Mutating a minibinder against a HicA family toxin

The target is a type II toxin-antitoxin system HicA family toxin from Actinomycetes.

Target sequence: MPNFPACRGRELLAAVKRLGYTVTRQSGSHRTMEAPGRPRLLFSFHDNAEVPPGLVRKVLVRDIGLDVDTALDILKG

Starting binder sequence: DEEVDEILQEVQEEMEELSPEDLAAVKRLIRRTIRKLGGRLSVQQYYYIYYYYQKYRNNVDLAERKTLEIFKNW

Computed backbone of the complex, before any changes:
Amino acid sequence: MPNFPACRGRELLAAVKRLGYTVTRQSGSHRTMEAPGRPRLLFSFHDNAEVPPGLVRKVLVRDIGLDVDTALDILKG
Amino acid sequence: DEEVDEILQEVQEEMEELSPEDLAAVKRLIRRTIRKLGGRLSVQQYYYIYYYYQKYRNNVDLAERKTLEIFKNW
């Protein structure tokens, strides 16, 4: 399995938005995000917060359901 | 307790594996953080404790400080 990078919250947010997610509700750092045909996502990261590699992987692969190669590609932009 | 062990097992599946000694230290740090914050930690908070312990493993106090800074405005 290729290793996922750590990234900043804004970088993961941008990746999620590339998948068609939009913020539908926000309370502080907690954002509810939705995309057609994809599961509802609770995004709980401040823009400048460091996101550990395991959480980057969890969000993109486990929560959203991307395969690993697609997840890595979407992080790059 | 048992919840801590279960969540930490799940986190370990996604993160770099730690030695038994380091895992025990992470567990102690988790329990200390629970005590200081006065409540349960989310799974995401476990990932942060694990990550910062791993990153600053020769300085547990620094690892704790980094995680508490993040949790302050969680």

All structures and binding outcomes here are computed predictions, not measurements.

1. The binder's Glu14 forms salt bridges with the target's Arg57 and Arg62, and both it and Met15 rest on target Gly54. What follows from Glu14 to Asp with Met15 to Asp? The design is predicted to bind far better and becomes the parent, the best so far and the base for further mutations. Asp14 keeps the Arg62 bridge and trades Arg57 for packing on Lys58, while both aspartates touch Gly54. Short acidic side chains probably suit this basic helix, though neither mutation can be credited separately.

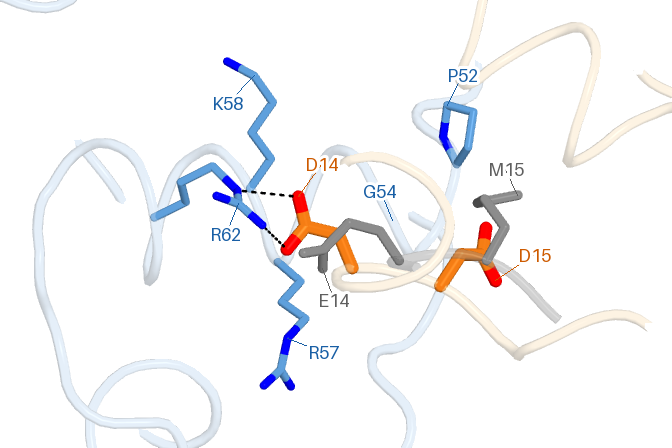
Glu14 to Asp and Met15 to Asp near target Gly54, Arg57, Lys58 and Arg62, with old side chains gray, new ones orange and target residues blue. Only one of the repeated predictions is pictured each time, with dashes for its possible hydrogen bonds; the discussion ignores those that don't recur across predictions.

2. In the binder's third helix, Gln44 packs on target Phe45 and Leu55, Tyr51 covers Pro52 and Pro53 and hydrogen-bonds to Glu50, and Lys55 pairs with Glu50. How do Gln44 to Val, Tyr51 to Leu and Lys55 to Val fare? Predicted binding is far worse, with no reliable docking. A likely cause is that these aliphatic side chains offer Glu50 no polar partner.

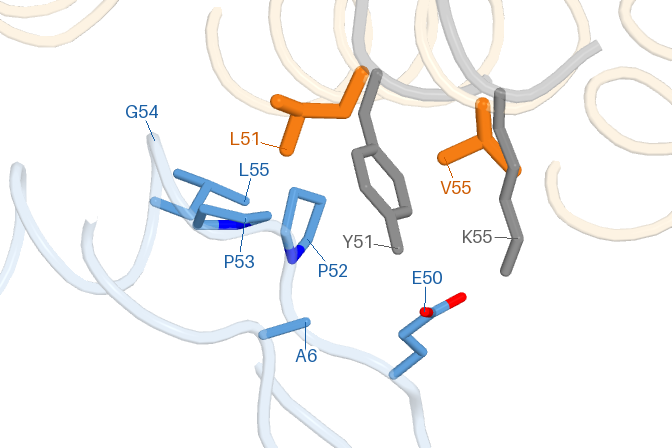
Tyr51 to Leu and Lys55 to Val, laid onto the parent's pose near target Glu50, Pro52 and Pro53.

3. What about Glu10 to Trp, Asp14 to Tyr and Gln44 to Val, where Glu10 grazes target Arg62, Asp14 pairs with it and Gln44 meets Phe45 and Leu55? This design is predicted to bind worse. Both new rings pack on Arg62, and binder Trp74 gains target His30 and Ser44. However, position 14 loses its salt bridge, Val44 misses Leu55 and binder Asp15 leaves Gly54, losses that seem to outweigh the gains.

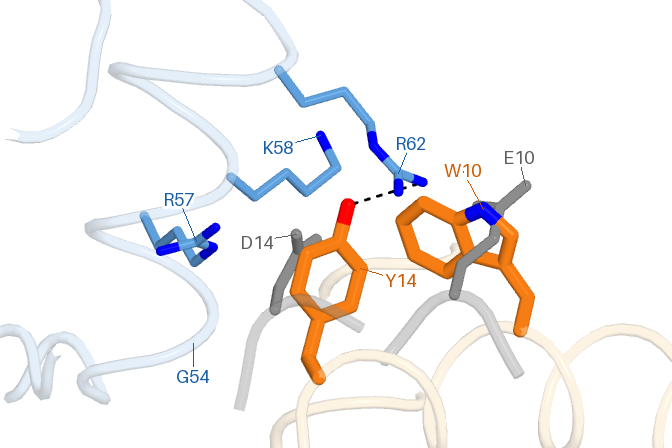
Asp14 to Tyr and Glu10 to Trp near target Gly54, Arg57, Lys58 and Arg62.

4. Binder Lys55 pairs with target Glu50, and Asn73 makes a backbone hydrogen bond with target His46. What do Lys55 to Arg and Asn73 to Asp do? The prediction is for worse binding. Arg55 keeps the salt bridge, but Asp73 only brushes His46. The binder gains hydrogen bonds to Arg62 while its Asp14 and Asp15 leave Gly54, suggesting a less favorable seating.

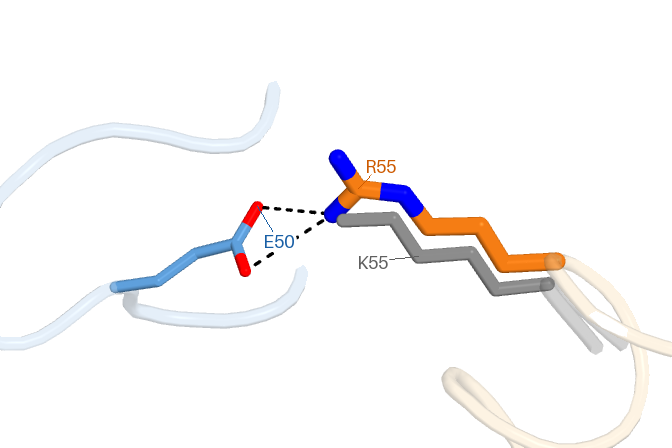
Lys55 to Arg beside target Glu50.

5. Binder Gln54 has no lasting contact with the target. What is the effect of Gln54 to Arg? The design is predicted to bind worse than the parent. The arginine finds no partner either, and binder Asp14 and Asp15 lose target Gly54. The contacts do not explain this distant effect.

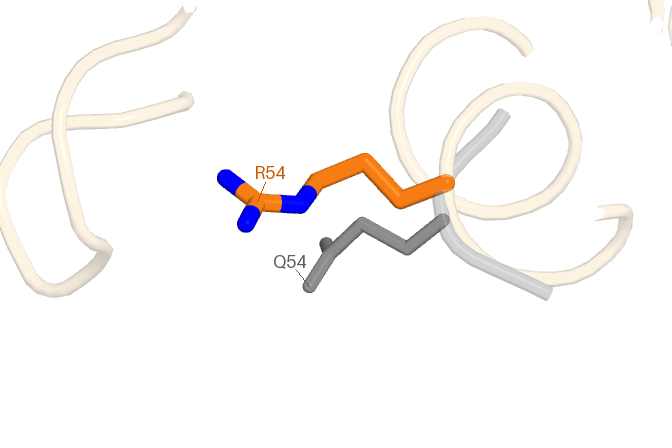
Gln54 to Arg, with no target residue near enough to draw.

6. Binder Glu16 hydrogen-bonds to target Asn3, while Tyr48 lies on Pro52 and Leu55 and bonds to the Glu50 backbone. Where do Glu16 to Ser and Tyr48 to Glu lead? Binding is predicted to be far worse, and the binder's placement becomes uncertain. Putting a charge on a nonpolar patch near acidic Glu50 is plausibly costly, though Ser16 may contribute.

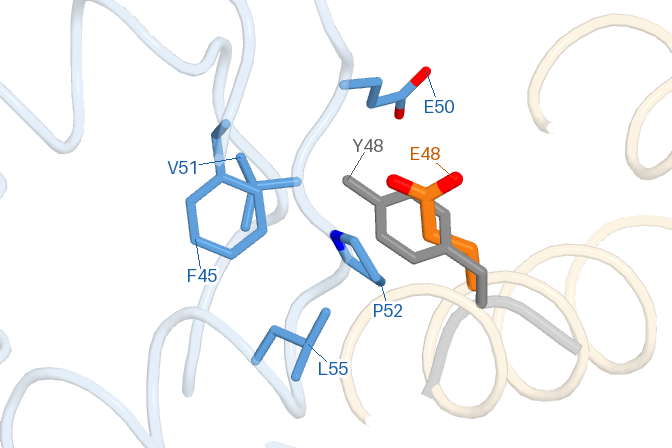
Tyr48 to Glu near target Phe45, Glu50, Pro52 and Leu55.

7. How does the binder respond to Gln44 to His and Tyr47 to Gln, given that Gln44 touches target Phe45 and Leu55 and Tyr47 spans Gly54, Leu55 and Lys58? It is predicted to bind far worse, and no convincing complex emerges. Glycine leaves room on the target's helix for a flat ring, which glutamine probably cannot replace, although the two mutations are not separated here.

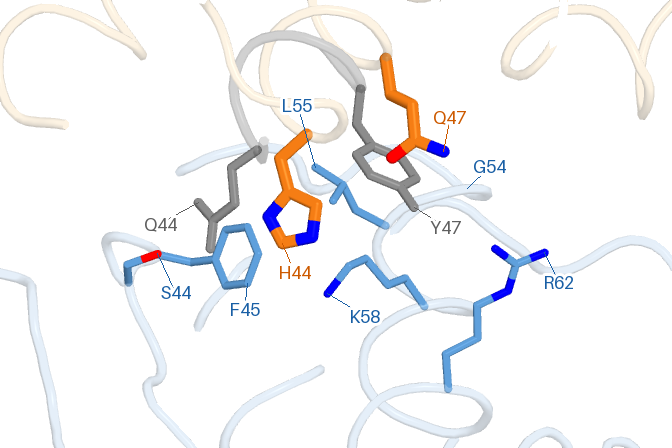
Gln44 to His and Tyr47 to Gln near target Phe45, Gly54, Leu55 and Lys58.

8. Glu10, in the binder's first helix, makes only glancing contact with target Arg62. What comes of Glu10 to Gln? This design is predicted to bind better and becomes the new parent. Gln10 packs against Arg62. The glutamate formed no salt bridge, so its charge may have been dispensable, and a neutral amide of similar size may fit more closely.

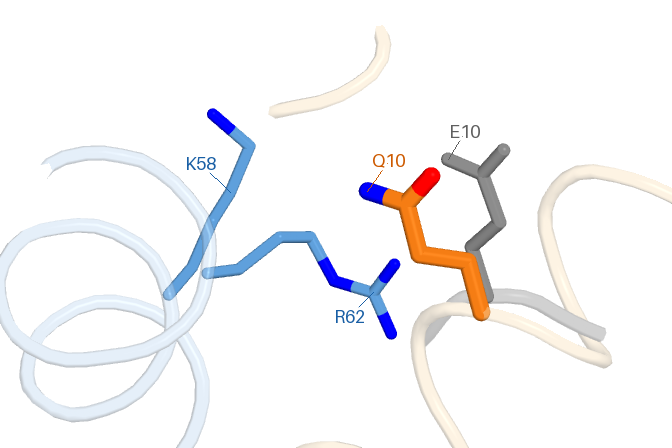
Glu10 to Gln near target Lys58 and Arg62.

9. Binder Asp15 rests on target Gly54, Val43 skims Lys58 and Lys55 pairs with Glu50. What happens with Asp15 to Glu, Val43 to Ile and Lys55 to Ala? Far worse binding is predicted, without a dependable pose. Alanine cannot form the Glu50 salt bridge, a likely cost, but the two enlarged side chains could also be responsible.

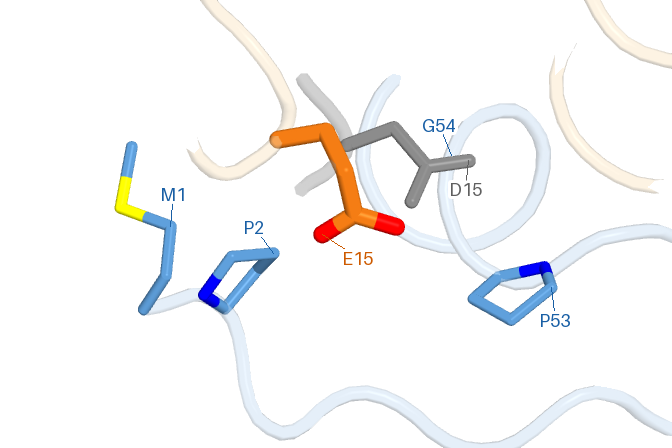
Asp15 to Glu, laid onto the parent's pose near target Pro53 and Gly54.

10. What does Tyr47 to Asn do alone, at the binder position covering target Gly54, Leu55 and Lys58? The design is predicted to bind far worse and has no well-defined position on the target. Asparagine presumably lacks the broad surface needed to span these three residues.

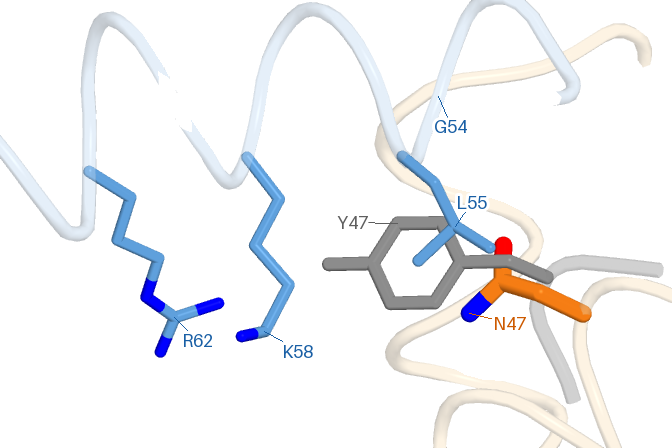
Tyr47 to Asn near target Gly54, Leu55 and Lys58.

11. Binder Glu13 forms a salt bridge with target Arg62, and Gln44 lies against Phe45 and Leu55. How do Glu13 to Trp and Gln44 to Val compare with the parent? They are predicted to make binding far worse. Trp13 packs on Arg62 without pairing its charge, Val44 reaches only Leu55, and binder Asp14 loses Lys58. As in design 3, a ring seems a poor substitute for an acid here, though both designs also carry Val44.

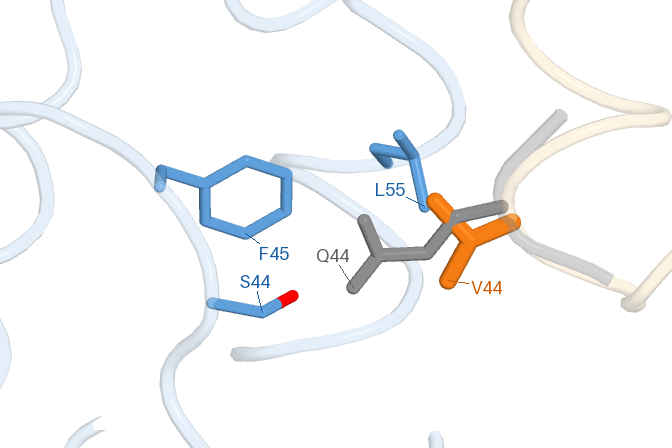
Gln44 to Val near target Ser44, Phe45 and Leu55.

12. How does Tyr47 to Met, a flexible nonpolar replacement for the ring on target Gly54, Leu55 and Lys58, turn out? Predicted binding is far worse, with no trustworthy arrangement of the two proteins. Hydrophobicity alone appears insufficient, so the ring's shape, or perhaps its hydroxyl, probably matters.

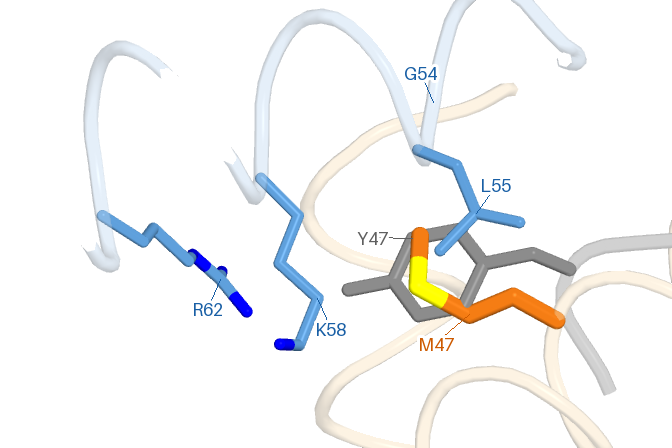
Tyr47 to Met near target Gly54, Leu55 and Lys58.

13. Binder Asp14 pairs with target Arg62, Gln44 meets Leu55, and Tyr51 covers Glu50, Pro52 and Pro53. What results from Asp14 to Gly, Gln44 to Arg and Tyr51 to Glu? The design is predicted to bind far worse and does not dock convincingly. Each mutation could hurt: glycine removes a salt bridge, arginine brings charge to a nonpolar patch and glutamate may repel Glu50.

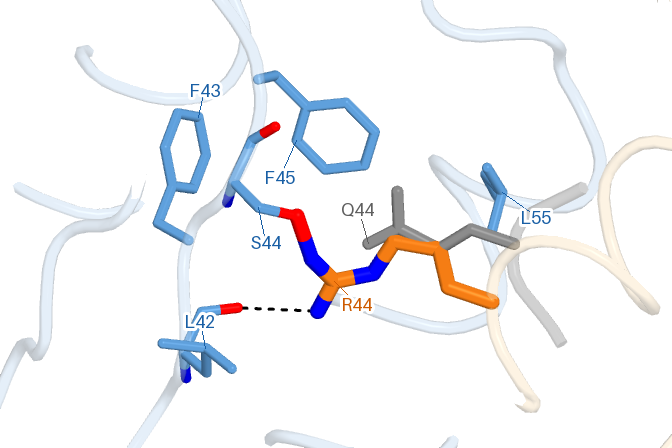
Gln44 to Arg near target Leu42, Phe45 and Leu55.

14. Glu17 sits in a binder loop, without steady target contact. What does Glu17 to Pro bring? The design is predicted to bind worse. Pro17 also stays off the target, but binder Asp14 leaves Gly54 and Lys58 for a salt bridge with Arg57, and Asp15 loses Gly54. Proline's restricted backbone may reshape the loop and displace both aspartates.

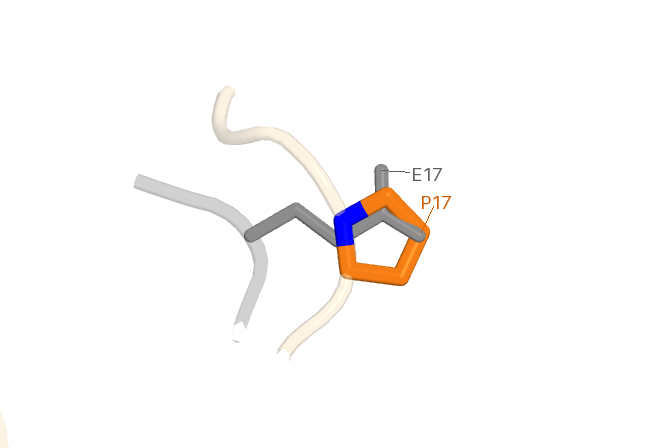
Glu17 to Pro, with the parent laid onto the new pose and no target residue near enough to draw.

15. Binder Gln12 has no regular target partner, whereas Tyr47 lies across Gly54, Leu55 and Lys58. What is expected of Gln12 to Arg with Tyr47 to Lys? Binding is predicted to be far worse, and the pose is unresolved. Losing the ring probably suffices, as in designs 10 and 12, and a lysine beside target Lys58 may add repulsion.

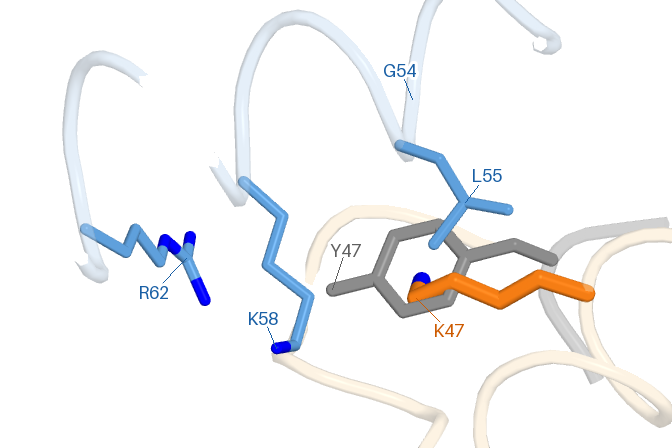
Tyr47 to Lys near target Gly54, Leu55 and Lys58.

16. Binder Gln10 packs on target Arg62, while Asp14 pairs with Arg62 and touches Gly54 and Lys58. How do Gln10 to Tyr and Asp14 to Gln perform? This pair is predicted to bind far worse. Tyr10 adds hydrogen bonds to Arg62, but Gln14 packs only on Arg57, and binder Asp15 leaves Gly54. The new bonds apparently cannot make up for what Asp14 provided.

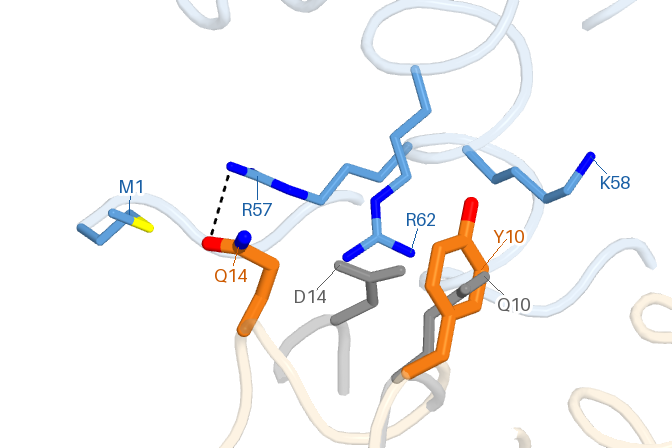
Asp14 to Gln and Gln10 to Tyr near target Arg57, Lys58 and Arg62, with the parent laid onto the new pose.

17. None of the binder's Glu17, Gln54 and Thr67 steadily touches the target. What do Glu17 to Leu, Gln54 to Arg and Thr67 to Ser do together? The design is predicted to bind better and replaces the parent. Arg54 just brushes target Pro53, and the other two remain out of contact, so contacts explain little. Arg54 alone was unfavorable in design 5, on an earlier parent, so its effect may depend on context.

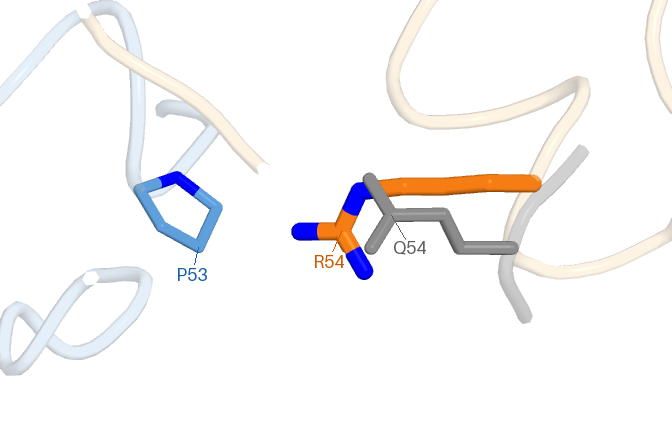
Gln54 to Arg beside target Pro53.

Design 17 is the best overall and is predicted to bind far better than the starting binder. It carries Glu10 to Gln, Glu14 to Asp, Met15 to Asp, Glu17 to Leu, Gln54 to Arg and Thr67 to Ser.

Final binder sequence: DEEVDEILQQVQEDDELLSPEDLAAVKRLIRRTIRKLGGRLSVQQYYYIYYYYRKYRNNVDLAERKSLEIFKNW

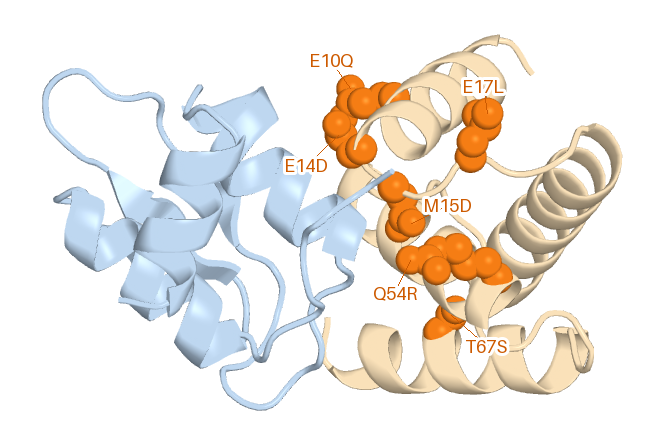
The final complex, with the target pale blue, the binder pale orange and side chains that differ from the start as orange spheres.

The predictions favor a binder that lays tyrosines over the target's surface from Glu50 to Lys58. Binder Tyr47, on target Gly54, Leu55 and Lys58, has the clearest support, since even methionine is a poor replacement. Tyr48 and Tyr51 cover the target's prolines and join Tyr52 and Lys55 in giving target Glu50 polar partners. Gln44 adds packing on target Leu55, while Asn73 and Trp74 reach target His46 and Ser44.

Around target Arg62, the predictions favor acids at binder positions 13 and 14 and glutamine at 10, with Asp14 and Asp15 seated on target Gly54. They disfavor replacing Tyr47, putting proline at 17, and combinations that trade those acids for neutral side chains or strip target Glu50 of its partners.